User: Which surface of the target does this nanobody cover? The target is a putative bacterial general stress protein, possibly a single domain of it.

Target sequence: MSKKIAVLITDEFEDSEFTSPADEFRKAGHEVITIEKQAGKTVKGKKGEASVAIDKSIDEVTPAEFDALLLPGGHSPDYLRGDNRFVTSPAIL

Starting nanobody: QLQLVESGGGLVQAGGSMRLSCAASRNVPFVEVGWHRQAPGKQRELVAKIMLKRIDYADSVKGRFTISRDNTKNTVYLQMNSLKVEDTAVYYCAAVRLLDLEEYWGQGTQVTVSS

Here is the predicted structure of the unmutated complex.
């Protein structure tokens, strides 16, 4: 019934590409889990209208636990792509 | 670069079983992995794919094939049961990195089902 939605997000995301779908998922009773390099930090949209607290670091999640993935646009995906933990990781236990 | 290596293909009698493996050279945390096949003279077609909790199968293989993932080994499997001559094809593993939709393909492994 309740689904888990992973959101890969950092600074300079397109504000409405997070806020609109996040509101709809939450209204439907789903969990929206924001993921970035550092849990607990706040990231801001490129228009400065949305601020998003980060729930989990990329190191704390197992992708198989999620039902869906949300990728807000803007410059955020470009910044995430520059971090090996989001695109590849060392072979580790 | 992410590299994919298929293994497990070969010759099998109709009605038999075979398991293909797709080993990734690196862990990619958010990736869609799928098996495709191409029979002689035909277009390549999707067989099965796995992304997050979602699994999809082509209608022609539902109930006979099972895709699964072992995250501890960076490996995705295709278990093929009740094989038919029509399943004869080169099977390719493919991965799509979800962050930017970059595609990676293996070299393919031949599966031949004899009657």
């Amino acid at each position: 019934m309740s689904k888990k939605i992973a959101v890969l997000i950092t600074d300079e995301f397109e504000d409405s590409e997070f806020t609109s779908p996040a509101d709809e998922f939450r209204k439907a009773g789903h969990e929206v889990i924001t993921i970035e390099k550092q849990a607990g930090k706040t990231v801001k949209g490129k228009k400065g209208e949305a601020s998003v607290a980060i729930d989990k670091s990329i190191d704390e999640v197992t992708p198989a636990e999620f039902d869906a993935l949300l990728l807000p646009g803007g410059h955020s995906p470009d910044y995430l792509r520059g971090d090996n933990r989001f695109v590849t990781s060392p072979a580790i236990l | 670069q992410l590299q994919l290596v298929e293994s497990g293909g070969g010759l099998v009698q109709a009605g038999g079983s075979m398991r293909l493996s797709c080993a990734a050279s690196r862990n990619v945390p958010f990736v869609e992995v799928g098996w495709h096949r191409q029979a002689p003279g035909k277009q390549r077609e999707l067989v099965a794919k796995i992304m997050l909790k979602r699994i999809d199968y082509a209608d022609s293989v539902k109930g006979r094939f099972t895709i699964s993932r072992d995250n501890t080994k960076n490996t995705v499997y295709l278990q093929m049961n009740s094989l038919k001559v029509e399943d004869t094809a080169v099977y390719y593993c493919a991965a799509v990195r979800l962050l930017d939709l970059e595609e990676y393909w293996g070299q393919g492994t031949q599966v031949t089902v004899s009657s």

Reply: The surface in question is a largely hydrophobic patch of strands, helices and loops with some charged residues, though the starting nanobody has no reliable placement on it. All structures and binding effects here are computed, not measured. Numbering runs sequentially along each chain, without an antibody scheme.

User: What does L52->Y do in the binder's CDR2?

Reply: Predicted binding is weaker. Tyrosine adds bulk and a hydroxyl, but neither version docks convincingly, so contacts cannot explain the difference. The starting sequence remains the working design.

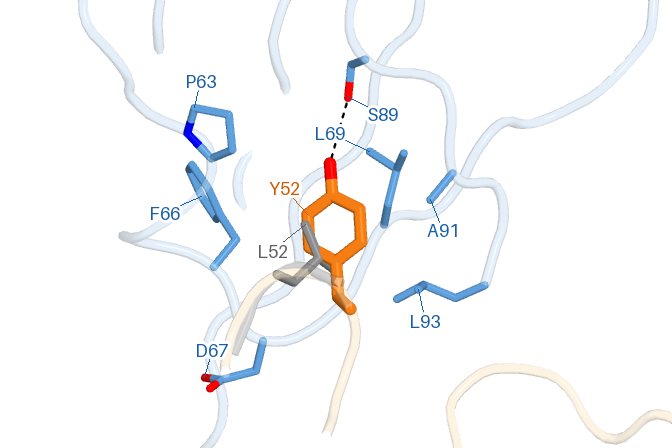
L52->Y near target P63, F66 and L69, with the old side chain gray, the new one orange and target residues blue. In every panel, a dashed line is a polar contact in that particular model; some don't hold up in repeat predictions, and the text doesn't count them.

User: And M51->R next door?

Reply: It comes out ahead in the prediction and joins the working design. The nanobody now has a defined placement, although its new arginine makes no consistent target contact, so the benefit may be indirect.

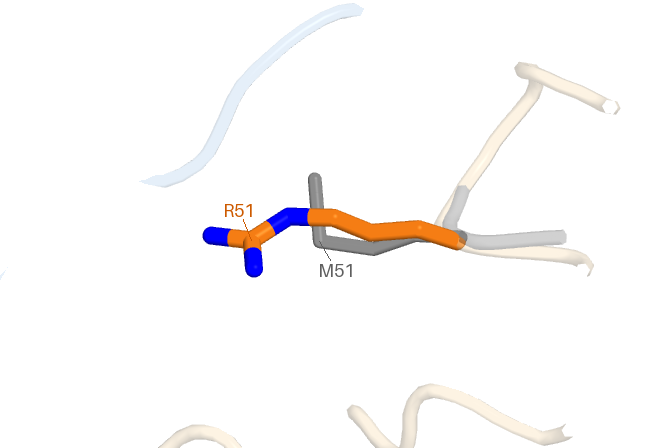
M51->R, with no target residue near enough to draw.

User: What about K53->R in CDR2 with R97->I in CDR3?

Reply: Predicted binding is much stronger, and both changes are kept. Like the lysine, binder R53 forms a salt bridge with target D67 and a backbone hydrogen bond with target F66, but it also hydrogen-bonds to the backbone of target E65. Binder I97 keeps the contact with target V87 and adds T88, plausibly because a branched hydrocarbon suits those side chains.

Elsewhere, binder L2 meets target T88 and binder R26 bonds to the backbone of target N84, while some CDR1 contacts disappear. Neither change can be credited alone.

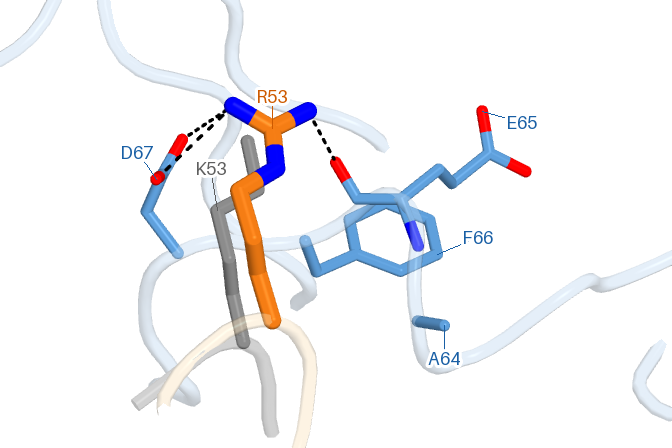
K53->R beside target E65, F66 and D67.

User: How do R26->Q in CDR1 and L52->I fare?

Reply: They come out far behind the working design in the prediction, with no trustworthy placement. Binder R26 had bonded to target N84, and binder L52 lay against target P63, A68 and L69. Shorter reach or altered branching could be responsible.

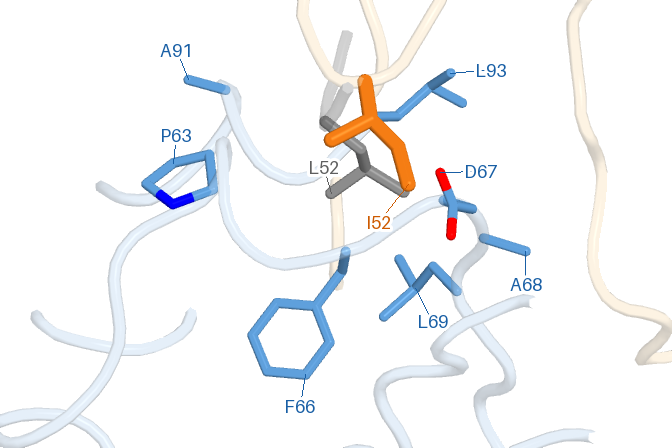
L52->I near target P63, A68 and L69.

User: Suppose the step is R26->L, V28->T and R53->N?

Reply: It is predicted to be strongly deleterious, and the docking becomes uncertain. Leucine has no side-chain donor for target N84, and asparagine cannot form the salt bridge to target D67. Binder V28 had only grazed target R85, F86 and T88.

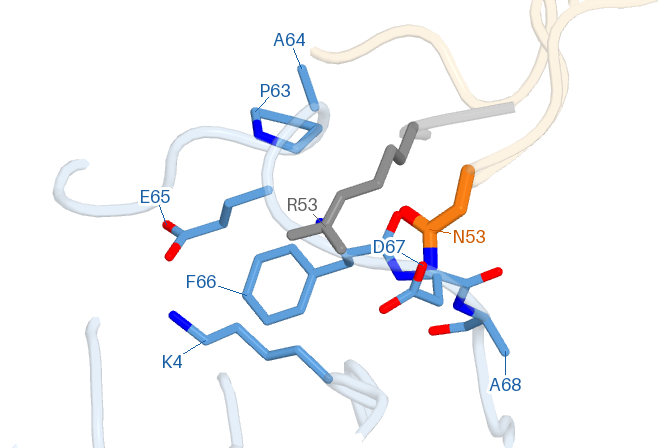
R53->N overlaid on the earlier pose, near target E65, F66 and D67.

User: And R26->Y with V28->S?

Reply: This pair is predicted to bind much worse, and no clear arrangement emerges. Losing the arginine's bond to target N84 may matter, as may a more polar residue at binder position 28.

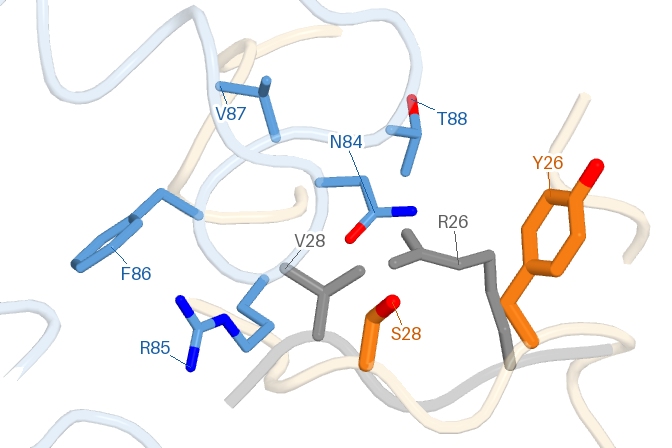
R26->Y and V28->S overlaid on the earlier pose, beside target N84 through T88.

User: What happens with V28->A and L99->R?

Reply: Predicted binding is far weaker, without a dependable pose. Binder L99, in CDR3, had rested against target L80, R81 and V87. Arginine would bring positive charge to a partly greasy, already positive spot, though the alanine may also contribute.

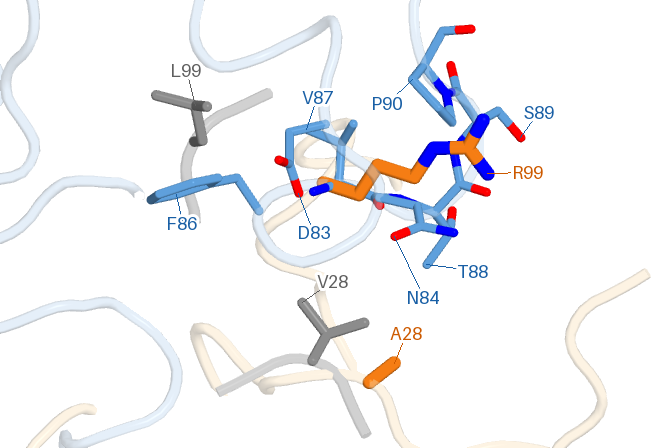
L99->R and V28->A overlaid on the earlier pose, near target F86, V87 and T88.

User: What does F30->I do alone?

Reply: It falls far behind in the prediction, leaving the placement unresolved. Binder F30, in CDR1, had nestled among target A6, L8, I35, I58, V61, P63, F66 and L69. Isoleucine is hydrophobic too, so this pocket probably needs the ring's size and shape.

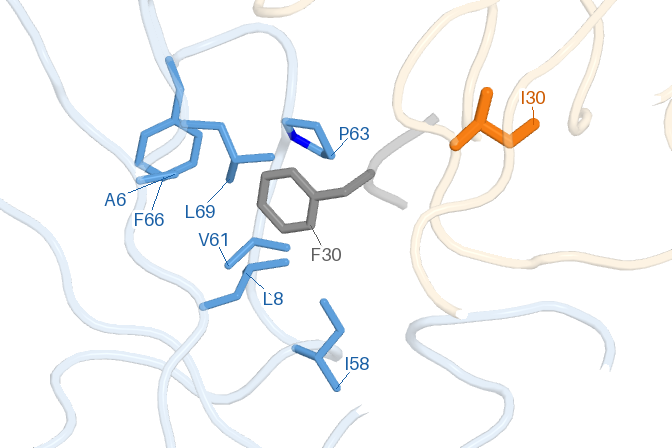
F30->I overlaid on the earlier pose, among target L8, I58, V61 and L69.

User: And L52->H?

Reply: The change is predicted to be highly deleterious, and the binder finds no settled position. A polar ring probably matches target P63, A68 and L69 less well than leucine does.

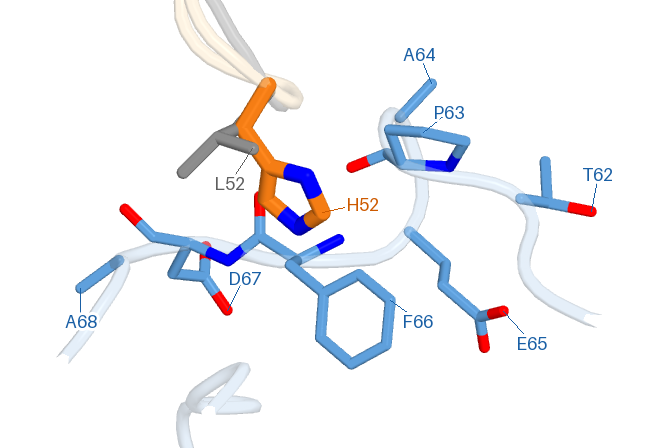
L52->H overlaid on the earlier pose, near target P63, D67 and A68.

User: How about L52->I, L98->V and D100->I?

Reply: Together they are predicted to bind far worse, with no credible docking. Binder L52 and L98 had both touched target L69, and binder D100 touched target V87. All the replacements branch near the backbone, which might spoil the fit.

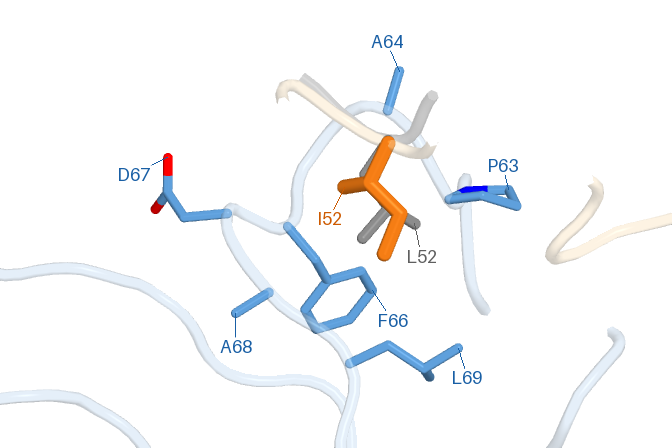
L52->I beside target F66, A68 and L69.

User: What comes of V28->I, V33->T and R54->Q?

Reply: This step is predicted to be beneficial, and all three enter the working design. Binder I28 sits against target T88, which valine only brushed, while binder positions 33 and 54 have no lasting contact before or after. Binder P29 loses target P63, and binder F30 loses target F66. The larger side chain at 28 may help, but its effect is not isolated.

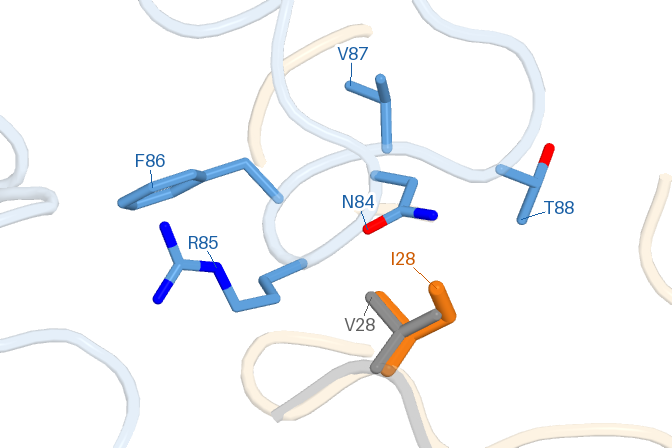
V28->I beside target R85, F86 and T88.

User: And R51->I, R53->K and I97->R?

Reply: Predicted binding is much weaker. Binder K53 keeps the salt bridge to target D67 but lacks the backbone bond to target F66. Binder R97 touches target V87 without T88, and binder I51 loses a glancing contact with target L69. Binder L2 and R26 also let go. Undoing the earlier favorable pair plausibly contributes.

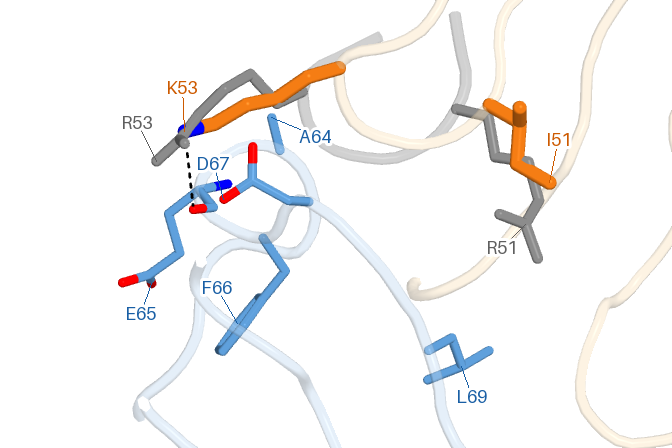
R53->K and R51->I near target E65, F66, D67 and L69.

User: What about P29->S, F30->L and R53->K?

Reply: They come out far behind in the prediction and cannot be placed reliably. Binder P29 had leaned on target I58. Serine may loosen CDR1, leucine may underfill the phenylalanine's pocket, and lysine has fewer hydrogen-bond donors than arginine.

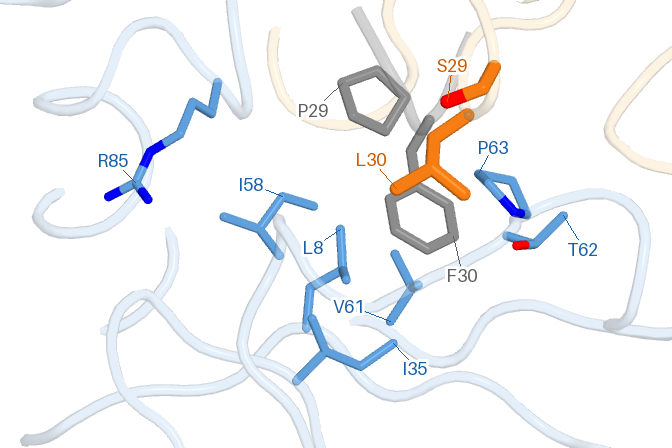
F30->L and P29->S overlaid on the earlier pose, near target L8, I35 and I58.

User: How does the step R51->N, L52->F and Y104->F turn out?

Reply: It is predicted to bind much worse, with an uncertain pose. Binder Y104, in CDR3, had hydrogen-bonded to target T88, and phenylalanine lacks its hydroxyl. Either CDR2 change could also disturb the fit near target L69.

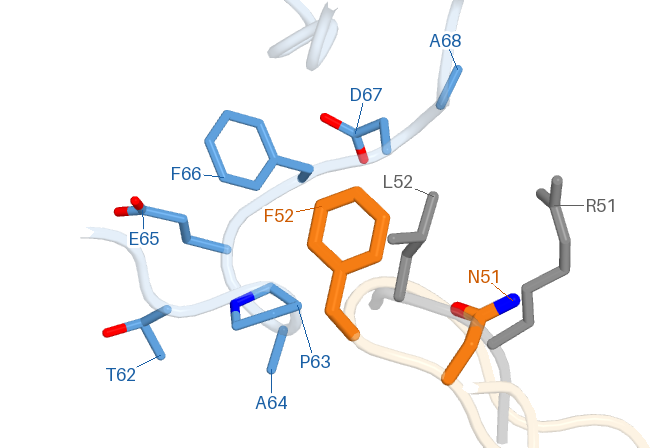
L52->F and R51->N overlaid on the earlier pose, near target P63, D67 and A68.

User: And L52->I, I97->D and Y104->L?

Reply: The combination is predicted to be strongly deleterious. Binder I52 trades target A68 and L69 for F66, and binder R53 loses its backbone bond to target F66. Binder L104 gives up the hydrogen bond to target T88, while binder D97 and L2 gain bonds to that residue. Those may not repay the cost of putting a charge against target V87.

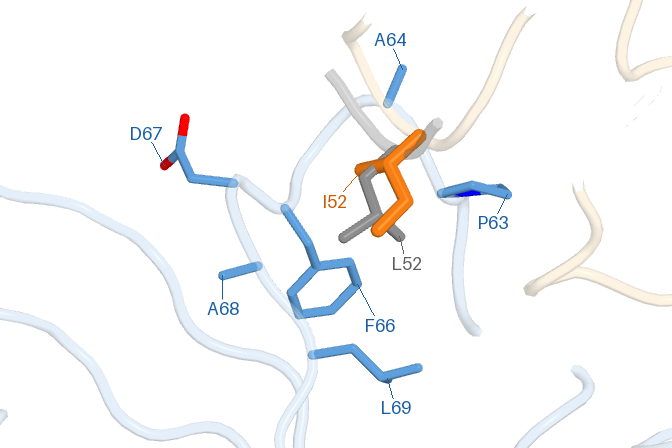
L52->I near target F66, A68 and L69.

User: What does L98->R do?

Reply: Predicted binding is far weaker, and the nanobody shifts. Its residue 98 leaves target L69 for S89 and P90, with a backbone bond to target T88. Binder L2 and I28 lose target T88, and binder R26 loses its bond to target N84. Despite new CDR1 contacts, this suggests leucine helps hold the binder in register.

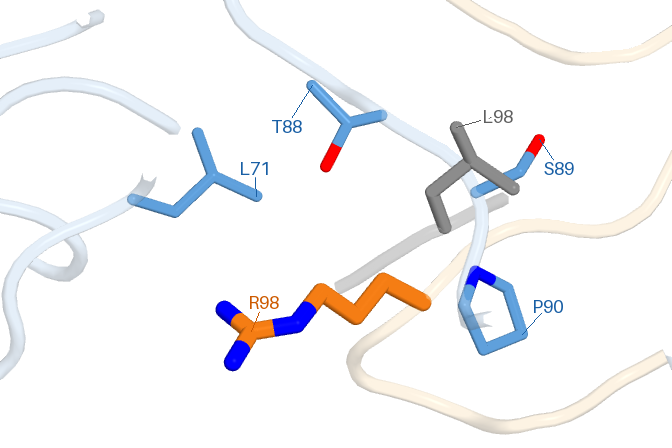
L98->R near target T88, S89 and P90, with the old binder overlaid on the new pose.

User: And R51->V with L52->F?

Reply: The pair comes out far behind in the prediction. Binder F52 keeps target A68 and L69 and adds P63 and F66, while binder V51 makes no stable contact. Binder F30 loses target P63, and binder Y104 no longer lies snugly on target T88. The ring may unsettle other contacts, or losing binder R51 may matter indirectly.

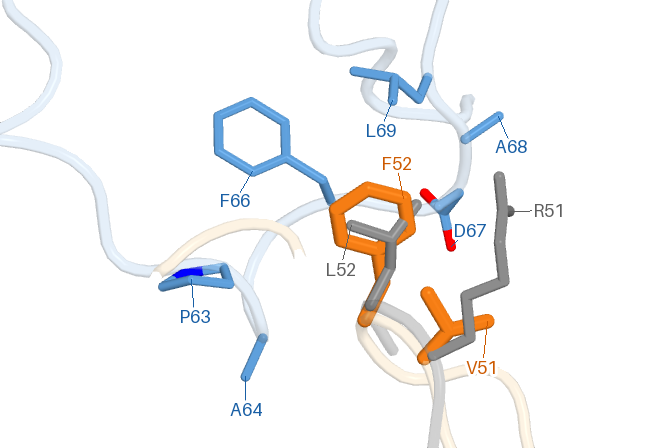
L52->F and R51->V near target P63, F66, A68 and L69.

User: Which design is best overall, and what does this target want?

Reply: The best carries M51->R, K53->R, R97->I, V28->I, V33->T and R54->Q. It has a confidently modelled interface and is predicted to bind far better than the start.

Final nanobody: QLQLVESGGGLVQAGGSMRLSCAASRNIPFVETGWHRQAPGKQRELVAKIRLRQIDYADSVKGRFTISRDNTKNTVYLQMNSLKVEDTAVYYCAAVILLDLEEYWGQGTQVTVSS

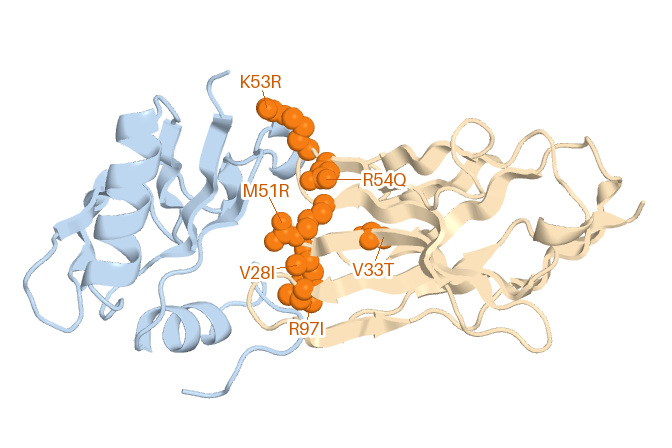
The final complex, with the target pale blue, the binder pale orange and side chains that differ from the start as orange spheres.

The predictions favor phenylalanine at binder position 30, filling the pocket around target L8, I35 and I58, and leucines at binder positions 52 and 98 against target L69. Single changes support each of these.

Combined changes suggest keeping binder R53 for target E65, F66 and D67, and binder R26 for the backbone of target N84. Around target V87 and T88, they favor the binder's hydrophobic I28, I97 and L99 and its hydrogen-bonding Y104. Binder R51 is favored despite hardly contacting the target.

The predictions argue against smaller side chains at binder position 30, rings or isoleucine at 52, and charges at 97 through 99, even when a replacement adds contacts of its own.